The binder covers a surface of a PaaI family thioesterase from Alphaproteobacteria where helices lie beside the strands of a sheet. This surface mixes nonpolar side chains, charged groups and exposed backbone.

Target sequence: MGEVNLPAERLAAFLARTPYVAFLGMKAELAGDEMTAVLPFSPHLIGNTLLPALHGGVLGAFMEMTALAQLAVLTGQPRPAKTIDVTIDYLRPGRAMATYARAEVKKAGRRISSVHVEAWQEARAKPVAAIRGHFLMQGEG

The starting design is a helical minibinder of 86 residues: SRVEFYMEARGFYFDPDDEYYDPNTPLGRVSRELYDDARRRIRETVEELGGNLPDEEYAFIVAHVYFYVMQRYRERLREALREEEQ

A model of the two together, with the target as the first chain:
């Protein structure tokens, strides 16, 4: 486990070492340097049983983990980045189905990175939620 | 505690080696306050629901309250970042 050099190996290591990924059931796929995160549906992710709709906290956590995974893939740093702040927009109710997300690194600074994530279910052009955040990069270890 | 366990599981934990919690910086001071506020609110929420919840409910309550509290601290966090840039 000492050397994690390839983007796919960095992604796998992040997913394996982040316990909350397991609680969500989150997965991710990498095509070249482009990562797509997947949140498979499970009934216990529902927060509003009347709609039904996913927990807002679930969507937020999914998008935050997507941002952290993208930074891990991009930088290969041994310690995960630390979330400083995020702004979450809930655009549409998350329905009882799989959710997908992609991160866009707006700025990859030495100390602070800026990442945007959109999450969608049926169409990427119609996201159900989005996050904008700043992340503290954990320097070379 | 179960609350602290699930906070730590998503990387939301106090670590004195993180710059994020350095009390000598504006960011660290706001981040510490945010952490304490979130922890308190999560504990109160769990208690209001009677405690003894399934593991997944702890995990989702932690996530939901964390983002709620972070939104309340957003302006202070951004101001702290600006102060550290000069």
């Amino acid at each position: 486990m000492g050397e994690v050099n390839l983007p796919a190996e960095r992604l796998a290591a992040f997913l394996a070492r982040t316990p909350y990924v397991a609680f969500l059931g989150m997965k991710a796929e990498l095509a070249g340097d482009e990562m797509t995160a997947v949140l498979p549906f499970s009934p216990h992710l529902i927060g509003n049983t009347l709609l039904p709709a996913l927990h807002g906290g679930v969507l937020g956590a999914f998008m935050e983990m997507t941002a952290l995974a993208q930074l891990a893939v991009l930088t290969g740093q041994p310690r995960p980045a630390k979330t400083i702040d995020v702004t979450i927009d809930y655009l549409r109710p998350g329905r009882a189905m799989a959710t997908y997300a992609r991160a866009e690194v707006k700025k990859a600074g030495r100390r602070i990175s800026s990442v945007h994530v959109e999450a969608w279910q049926e169409a990427r052009a119609k996201p159900v939620a989005a996050i904008r955040g700043h992340f503290l990069m954990q320097g070379e270890g | 505690s179960r609350v602290e366990f699930y906070m730590e599981a998503r990387g939301f934990y106090f670590d004195p080696d993180d710059e994020y919690y350095d009390p000598n910086t504006p960011l660290g001071r706001v981040s510490r306050e945010l952490y304490d506020d979130a922890r308190r609110r999560i504990r109160e929420t769990v208690e209001e629901l009677g405690g003894n919840l399934p593991d997944e409910e702890y995990a989702f309550i932690v996530a939901h309250v964390y983002f709620y509290v972070m939104q309340r601290y957003r302006e202070r966090l951004r101001e702290a970042l600006r102060e550290e840039e000069q």

Every structure and outcome here comes from computational prediction, and none is measured. Each variant is built on and compared with the template, meaning the best design so far.

## Variant 1: L77F

Problem: Binder L77, in helix 3, rests against target D85. Does L77F make a better or a worse binder?

Solution: A worse one, by prediction. The complex cannot be modelled with confidence, so no contacts explain the loss.

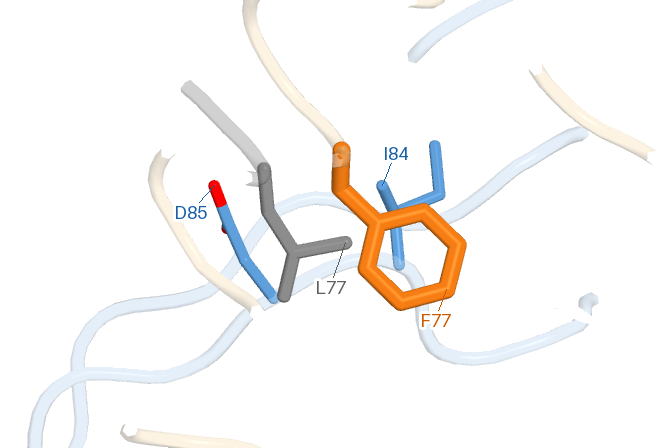
L77F near target I84 and D85, with the old side chain gray, the new one orange and target residues blue. Here and below, any dashes link polar atoms that lie close in one sampled model; the text goes by what most predictions agree on, which may be fewer bonds.

## Variant 2: M70R

Problem: Binder M70, in helix 3, lies against target strand residues D85 and V86. Will M70R let the binder engage more strongly?

Solution: Yes, stronger binding is predicted, and M70R enters the template. The arginine touches target T83 and hydrogen-bonds to the backbone of T83 and I84. Exposed carbonyls probably favor its donor groups, which methionine lacks.

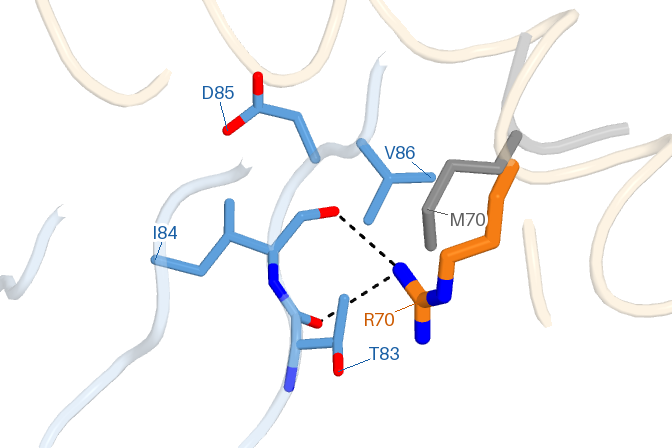
M70R beside target T83, I84, D85 and V86.

## Variant 3: A63K/Y66N

Problem: In helix 3, binder A63 grazes target Y20 and G57, while binder Y66 touches and hydrogen-bonds to target E64. What happens to binding with A63K/Y66N?

Solution: It is predicted to deteriorate sharply, and no reliable arrangement of the complex emerges. Lysine may crowd a tight spot and asparagine may fall short of target E64, but their effects cannot be separated.

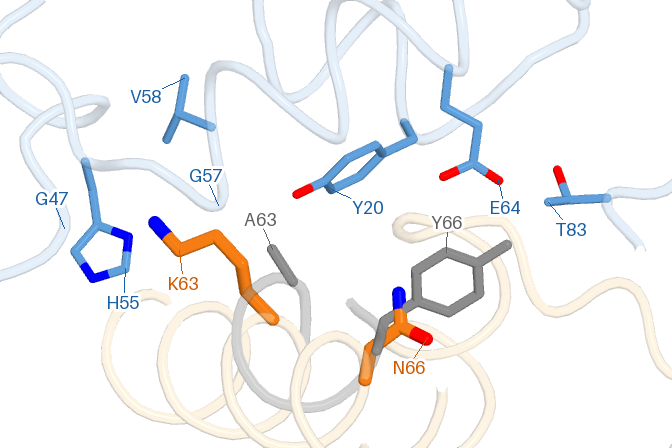
A63K/Y66N near target Y20, G57 and E64.

## Variant 4: E19L/F60Y

Problem: Binder loop residue E19 forms a salt bridge with target R111, and F60 in helix 3 nestles among target F23, H44, L45 and V58. True or false: E19L/F60Y changes binding very little.

Solution: False; predicted binding deteriorates. The leucine only brushes target L136. The tyrosine hydrogen-bonds to the backbone of target H44 and trades L45 for L51 and L54. Either the lost salt bridge or a hydroxyl in nonpolar surroundings could be responsible.

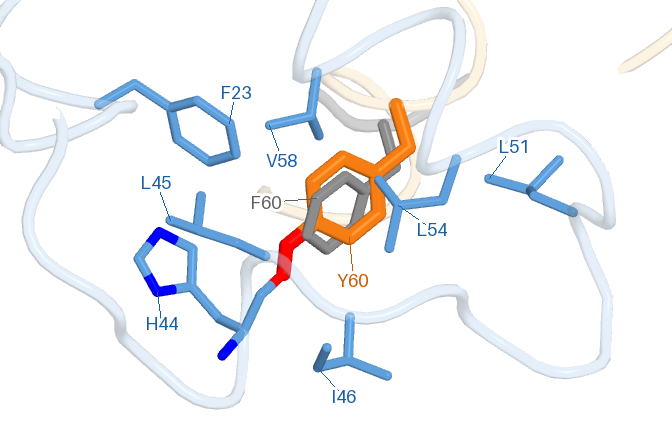
F60Y among target F23, H44, L45, L51, L54 and V58.

## Variant 5: F67Q/Q71Y

Problem: In helix 3, binder F67 covers target G60, A61, E64, V86 and I88, while binder Q71 skims target V86, T87 and I88. Is F67Q/Q71Y a better or a worse binder?

Solution: A worse binder, as modelled. The glutamine touches target I88 and hydrogen-bonds to Y90, while the tyrosine hardly reaches target V86. The new bond probably cannot repay the lost aromatic packing, though either change may contribute.

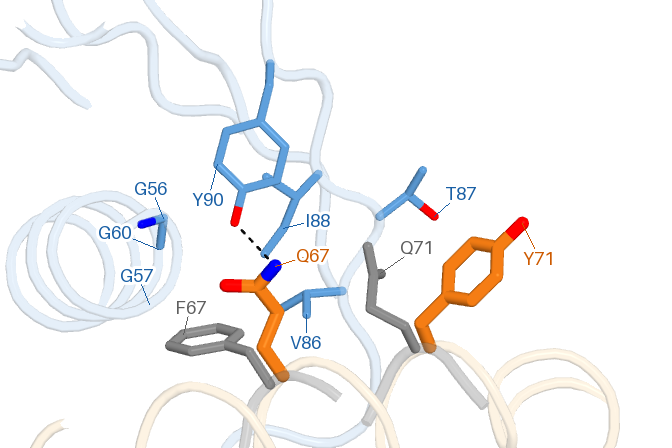
F67Q/Q71Y near target G60, V86, I88 and Y90.

## Variant 6: F60M/H64Q

Problem: Binder F60 contacts target F23, H44, L45 and V58, while binder H64, a turn along helix 3, has no steady partner. Will F60M/H64Q strengthen engagement?

Solution: Yes, computed binding is stronger, and both changes join the template. The methionine fits against target F23, H55 and V58, and the glutamine lightly touches target H55 and G57. A flexible nonpolar chain may suit this pocket, but neither change is tested alone.

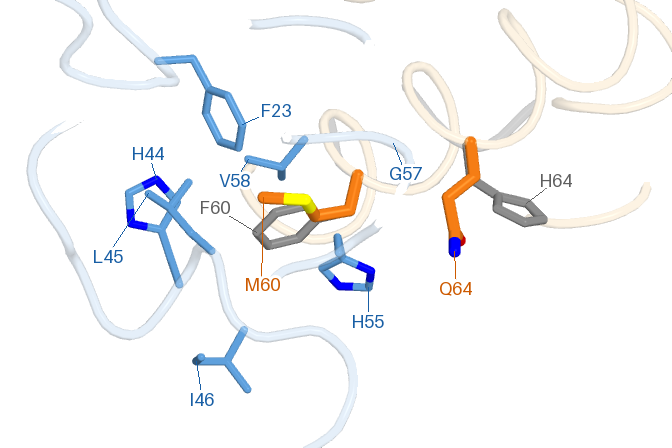
F60M/H64Q near target F23, H55, G57 and V58.

## Variant 7: Y66R

Problem: Binder Y66 leans on target E64 and hydrogen-bonds to it. What happens to binding with Y66R?

Solution: It is expected to deteriorate greatly. No dependable placement of the binder is found, so the cause is unclear, but an opposite charge near target E64 does not appear sufficient.

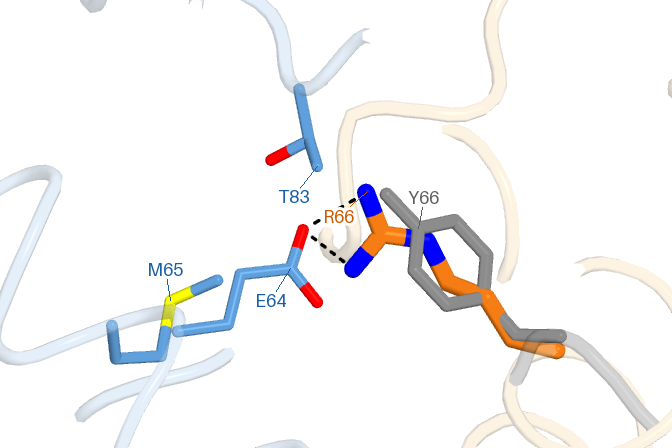
Y66R near target E64, M65 and T83.

## Variant 8: Y66T/R78Y

Problem: Binder Y66 bonds to target E64, while R78 in helix 3 forms a salt bridge with target D85 and a hydrogen bond with T87. True or false: Y66T/R78Y leaves binding much the same.

Solution: False; predicted binding falls steeply. The threonine has no steady contact, and the new tyrosine hydrogen-bonds to target D85 and T87 without pairing charges. Binder F67 also loses target A61 and E64, so the cost may be spread over several positions.

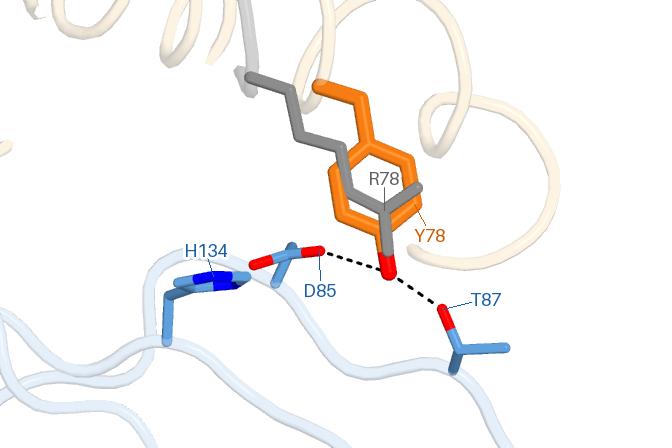
R78Y near target D85, T87 and H134.

## Variant 9: R10L

Problem: Binder R10, in helix 1, touches target Y20 and A61 and forms a salt bridge with E64. Would you judge R10L a better or a worse binder?

Solution: Worse, according to the prediction. Leucine keeps only target Y20, probably because it lacks the reach and the polar tip to engage E64.

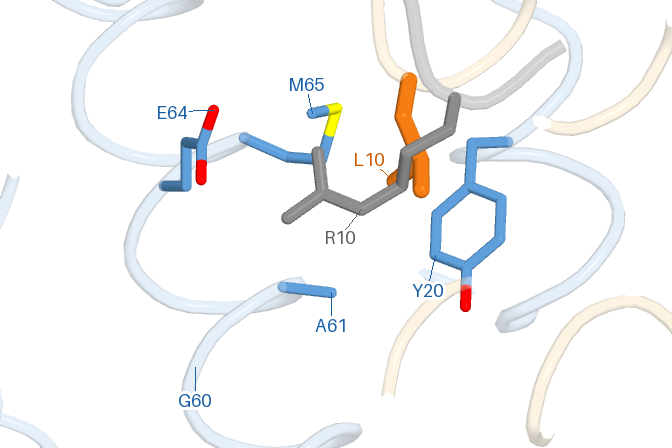
R10L near target Y20, A61 and E64.

## Variant 10: R10Y

Problem: Binder R10 still spans target Y20, A61 and E64. Will R10Y let the binder engage more strongly?

Solution: Yes, far more strongly in the prediction, and R10Y enters the template. The tyrosine lies against target Y20, A61, E64 and M65 and hydrogen-bonds to E64. Broader packing with a polar tip seems to be worth more here than a positive charge.

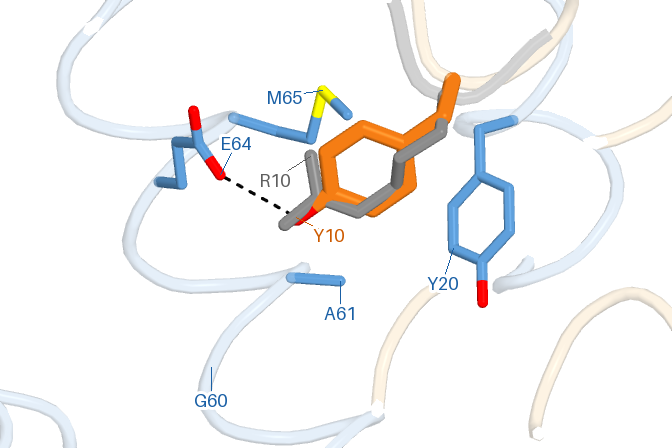
R10Y among target Y20, A61, E64 and M65.

## Variant 11: R70N

Problem: Binder R70 hydrogen-bonds to the backbone of target T83 and I84 and touches T83 and V86. What happens to binding with R70N?

Solution: Modelled binding deteriorates. Asparagine bonds to the backbone of target I84 and V86 but loses the packing, and binder Y66 parts from target E64. The shorter chain may reach the strand only by shifting its helix.

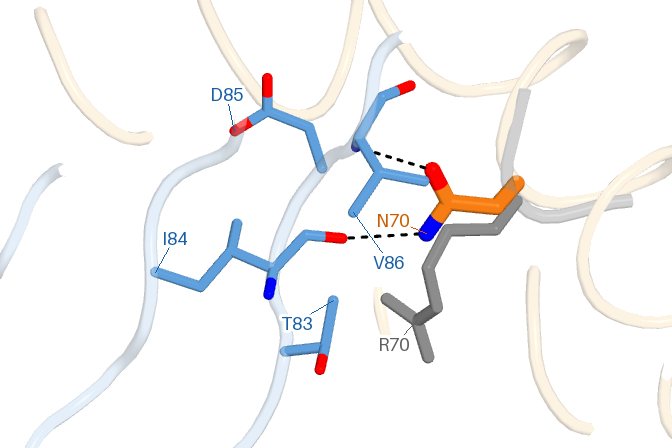
R70N beside target T83, I84 and V86.

## Variant 12: R70E

Problem: Binder R70 donates hydrogen bonds to the target backbone at T83 and I84. True or false: R70E makes little difference to binding.

Solution: False; computed binding deteriorates severely. Glutamate touches target D85 and V86 and bonds to the V86 backbone, but its negative charge probably repels D85. Binder Y66 again loses target E64.

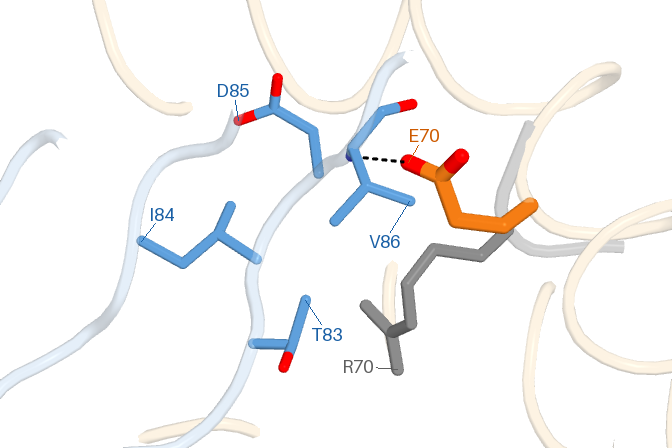
R70E beside target D85 and V86.

## Variant 13: Y66M/R70M

Problem: Binder Y66 bonds to target E64, and binder R70 to the backbone of target T83 and I84. Does Y66M/R70M give a better or a worse binder?

Solution: A far worse one is predicted. Binder M66 finds no lasting partner, and M70 merely touches target T83. Neither side chain can donate a hydrogen bond, which likely explains the loss.

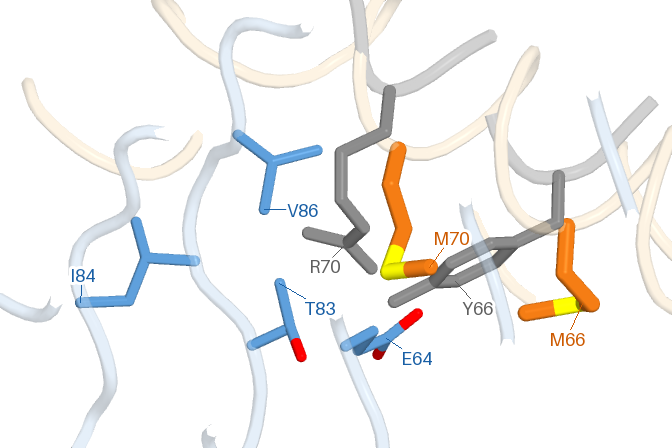
Y66M/R70M near target E64, T83, I84 and V86.

## Variant 14: Y66M

Problem: Binder Y66 sets its ring and hydroxyl against target E64. Will Y66M alone make engagement stronger?

Solution: No, weaker binding is expected. Methionine again makes no steady contact, suggesting that tyrosine's hold on target E64 matters. The drop is smaller than with Y66M/R70M, which implies that R70M adds its own cost there.

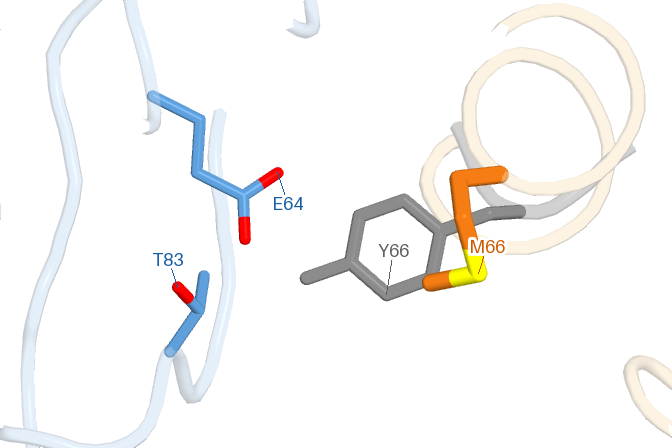
Y66M near target E64 and T83.

## Variant 15: Y10Q

Problem: Binder Y10 contacts target Y20, A61, E64 and M65, with a hydrogen bond to E64. What happens to binding with Y10Q?

Solution: It is predicted to weaken greatly. Glutamine keeps only target Y20, as leucine does, and binder F67 loses target A61 and E64. Polarity without enough reach or bulk appears inadequate.

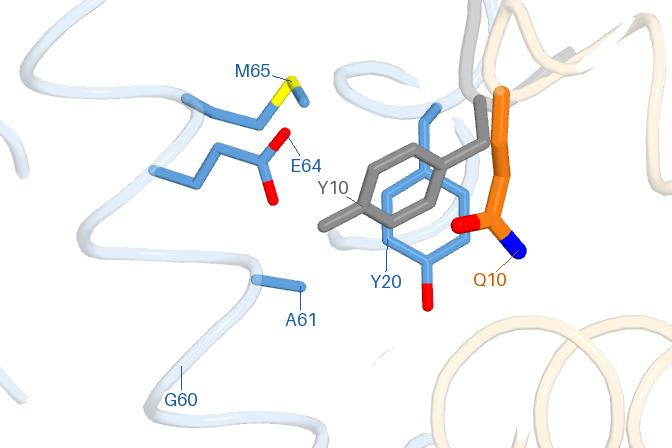
Y10Q near target Y20, A61, E64 and M65.

## Variant 16: E56Q/F67N

Problem: In helix 3, binder E56 touches target F23 and H44, and binder F67 covers target G60, A61 and E64. True or false: E56Q/F67N hardly alters binding.

Solution: False; modelled binding drops sharply. The glutamine retains target H44, the asparagine only grazes target I88, and binder Y66 loses target E64. Removing the ring is a plausible cause, as in F67Q/Q71Y, but neither variant isolates it.

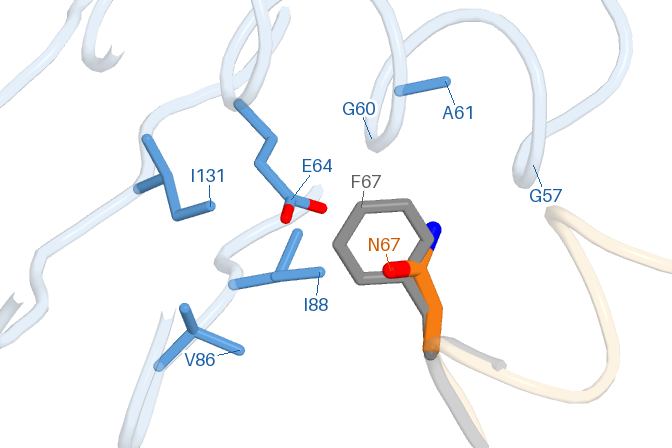
F67N near target G60, A61, E64 and I88.

## Variant 17: M60Q/Q64T

Problem: Binder M60 sits among target F23, L45, H55 and V58, and binder Q64 touches target H55. Is M60Q/Q64T a better or a worse binder?

Solution: Much worse, by prediction. Binder Q60 touches target H55 and hydrogen-bonds to the H44 backbone, while binder T64 bonds to target H55. These bonds probably cannot replace the nonpolar contact with target F23, L45 and V58, though both changes may matter.

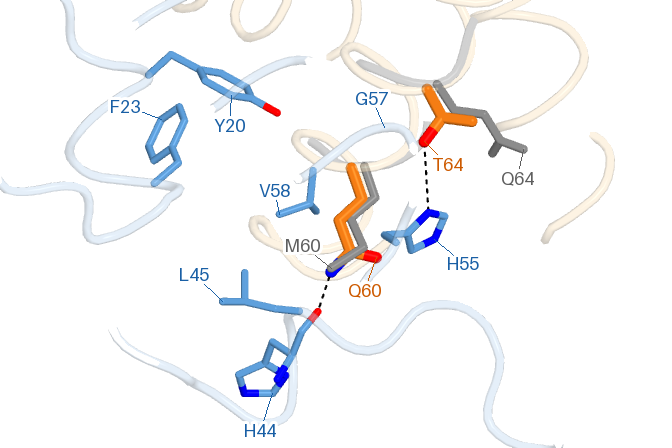
M60Q/Q64T near target F23, H44, L45, H55 and V58.

## What the target favors

The best design overall carries R10Y/F60M/H64Q/M70R and is predicted to bind far better than the starting design, with a confidently modelled interface.

Final sequence: SRVEFYMEAYGFYFDPDDEYYDPNTPLGRVSRELYDDARRRIRETVEELGGNLPDEEYAMIVAQVYFYVRQRYRERLREALREEEQ

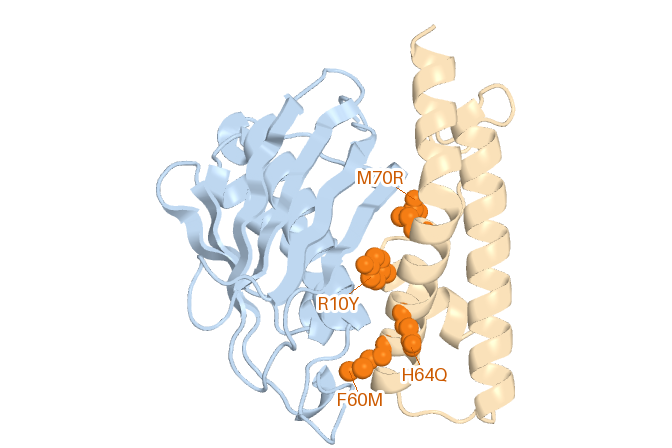
The final complex, with the target pale blue, the binder pale orange and side chains that differ from the start as orange spheres.

Against the target's helices, the predictions favor tyrosines at binder positions 10 and 66, each resting on target E64 and hydrogen-bonding to it. Along the strand, they favor arginine at binder position 70, a long donor that reaches the backbone of target T83 and I84, and leucine over phenylalanine at binder position 77.

Paired changes give less certain support to binder F67 over target G60 and A61, to nonpolar M60 with Q64 near target H55, and to a small residue at binder position 63. The same caution applies to the salt bridges from binder E19 and R78 to target R111 and D85.

The predictions disfavor a negative charge at binder position 70, replacing either key tyrosine, and giving up nonpolar packing at binder positions 60 and 67, even in exchange for new hydrogen bonds.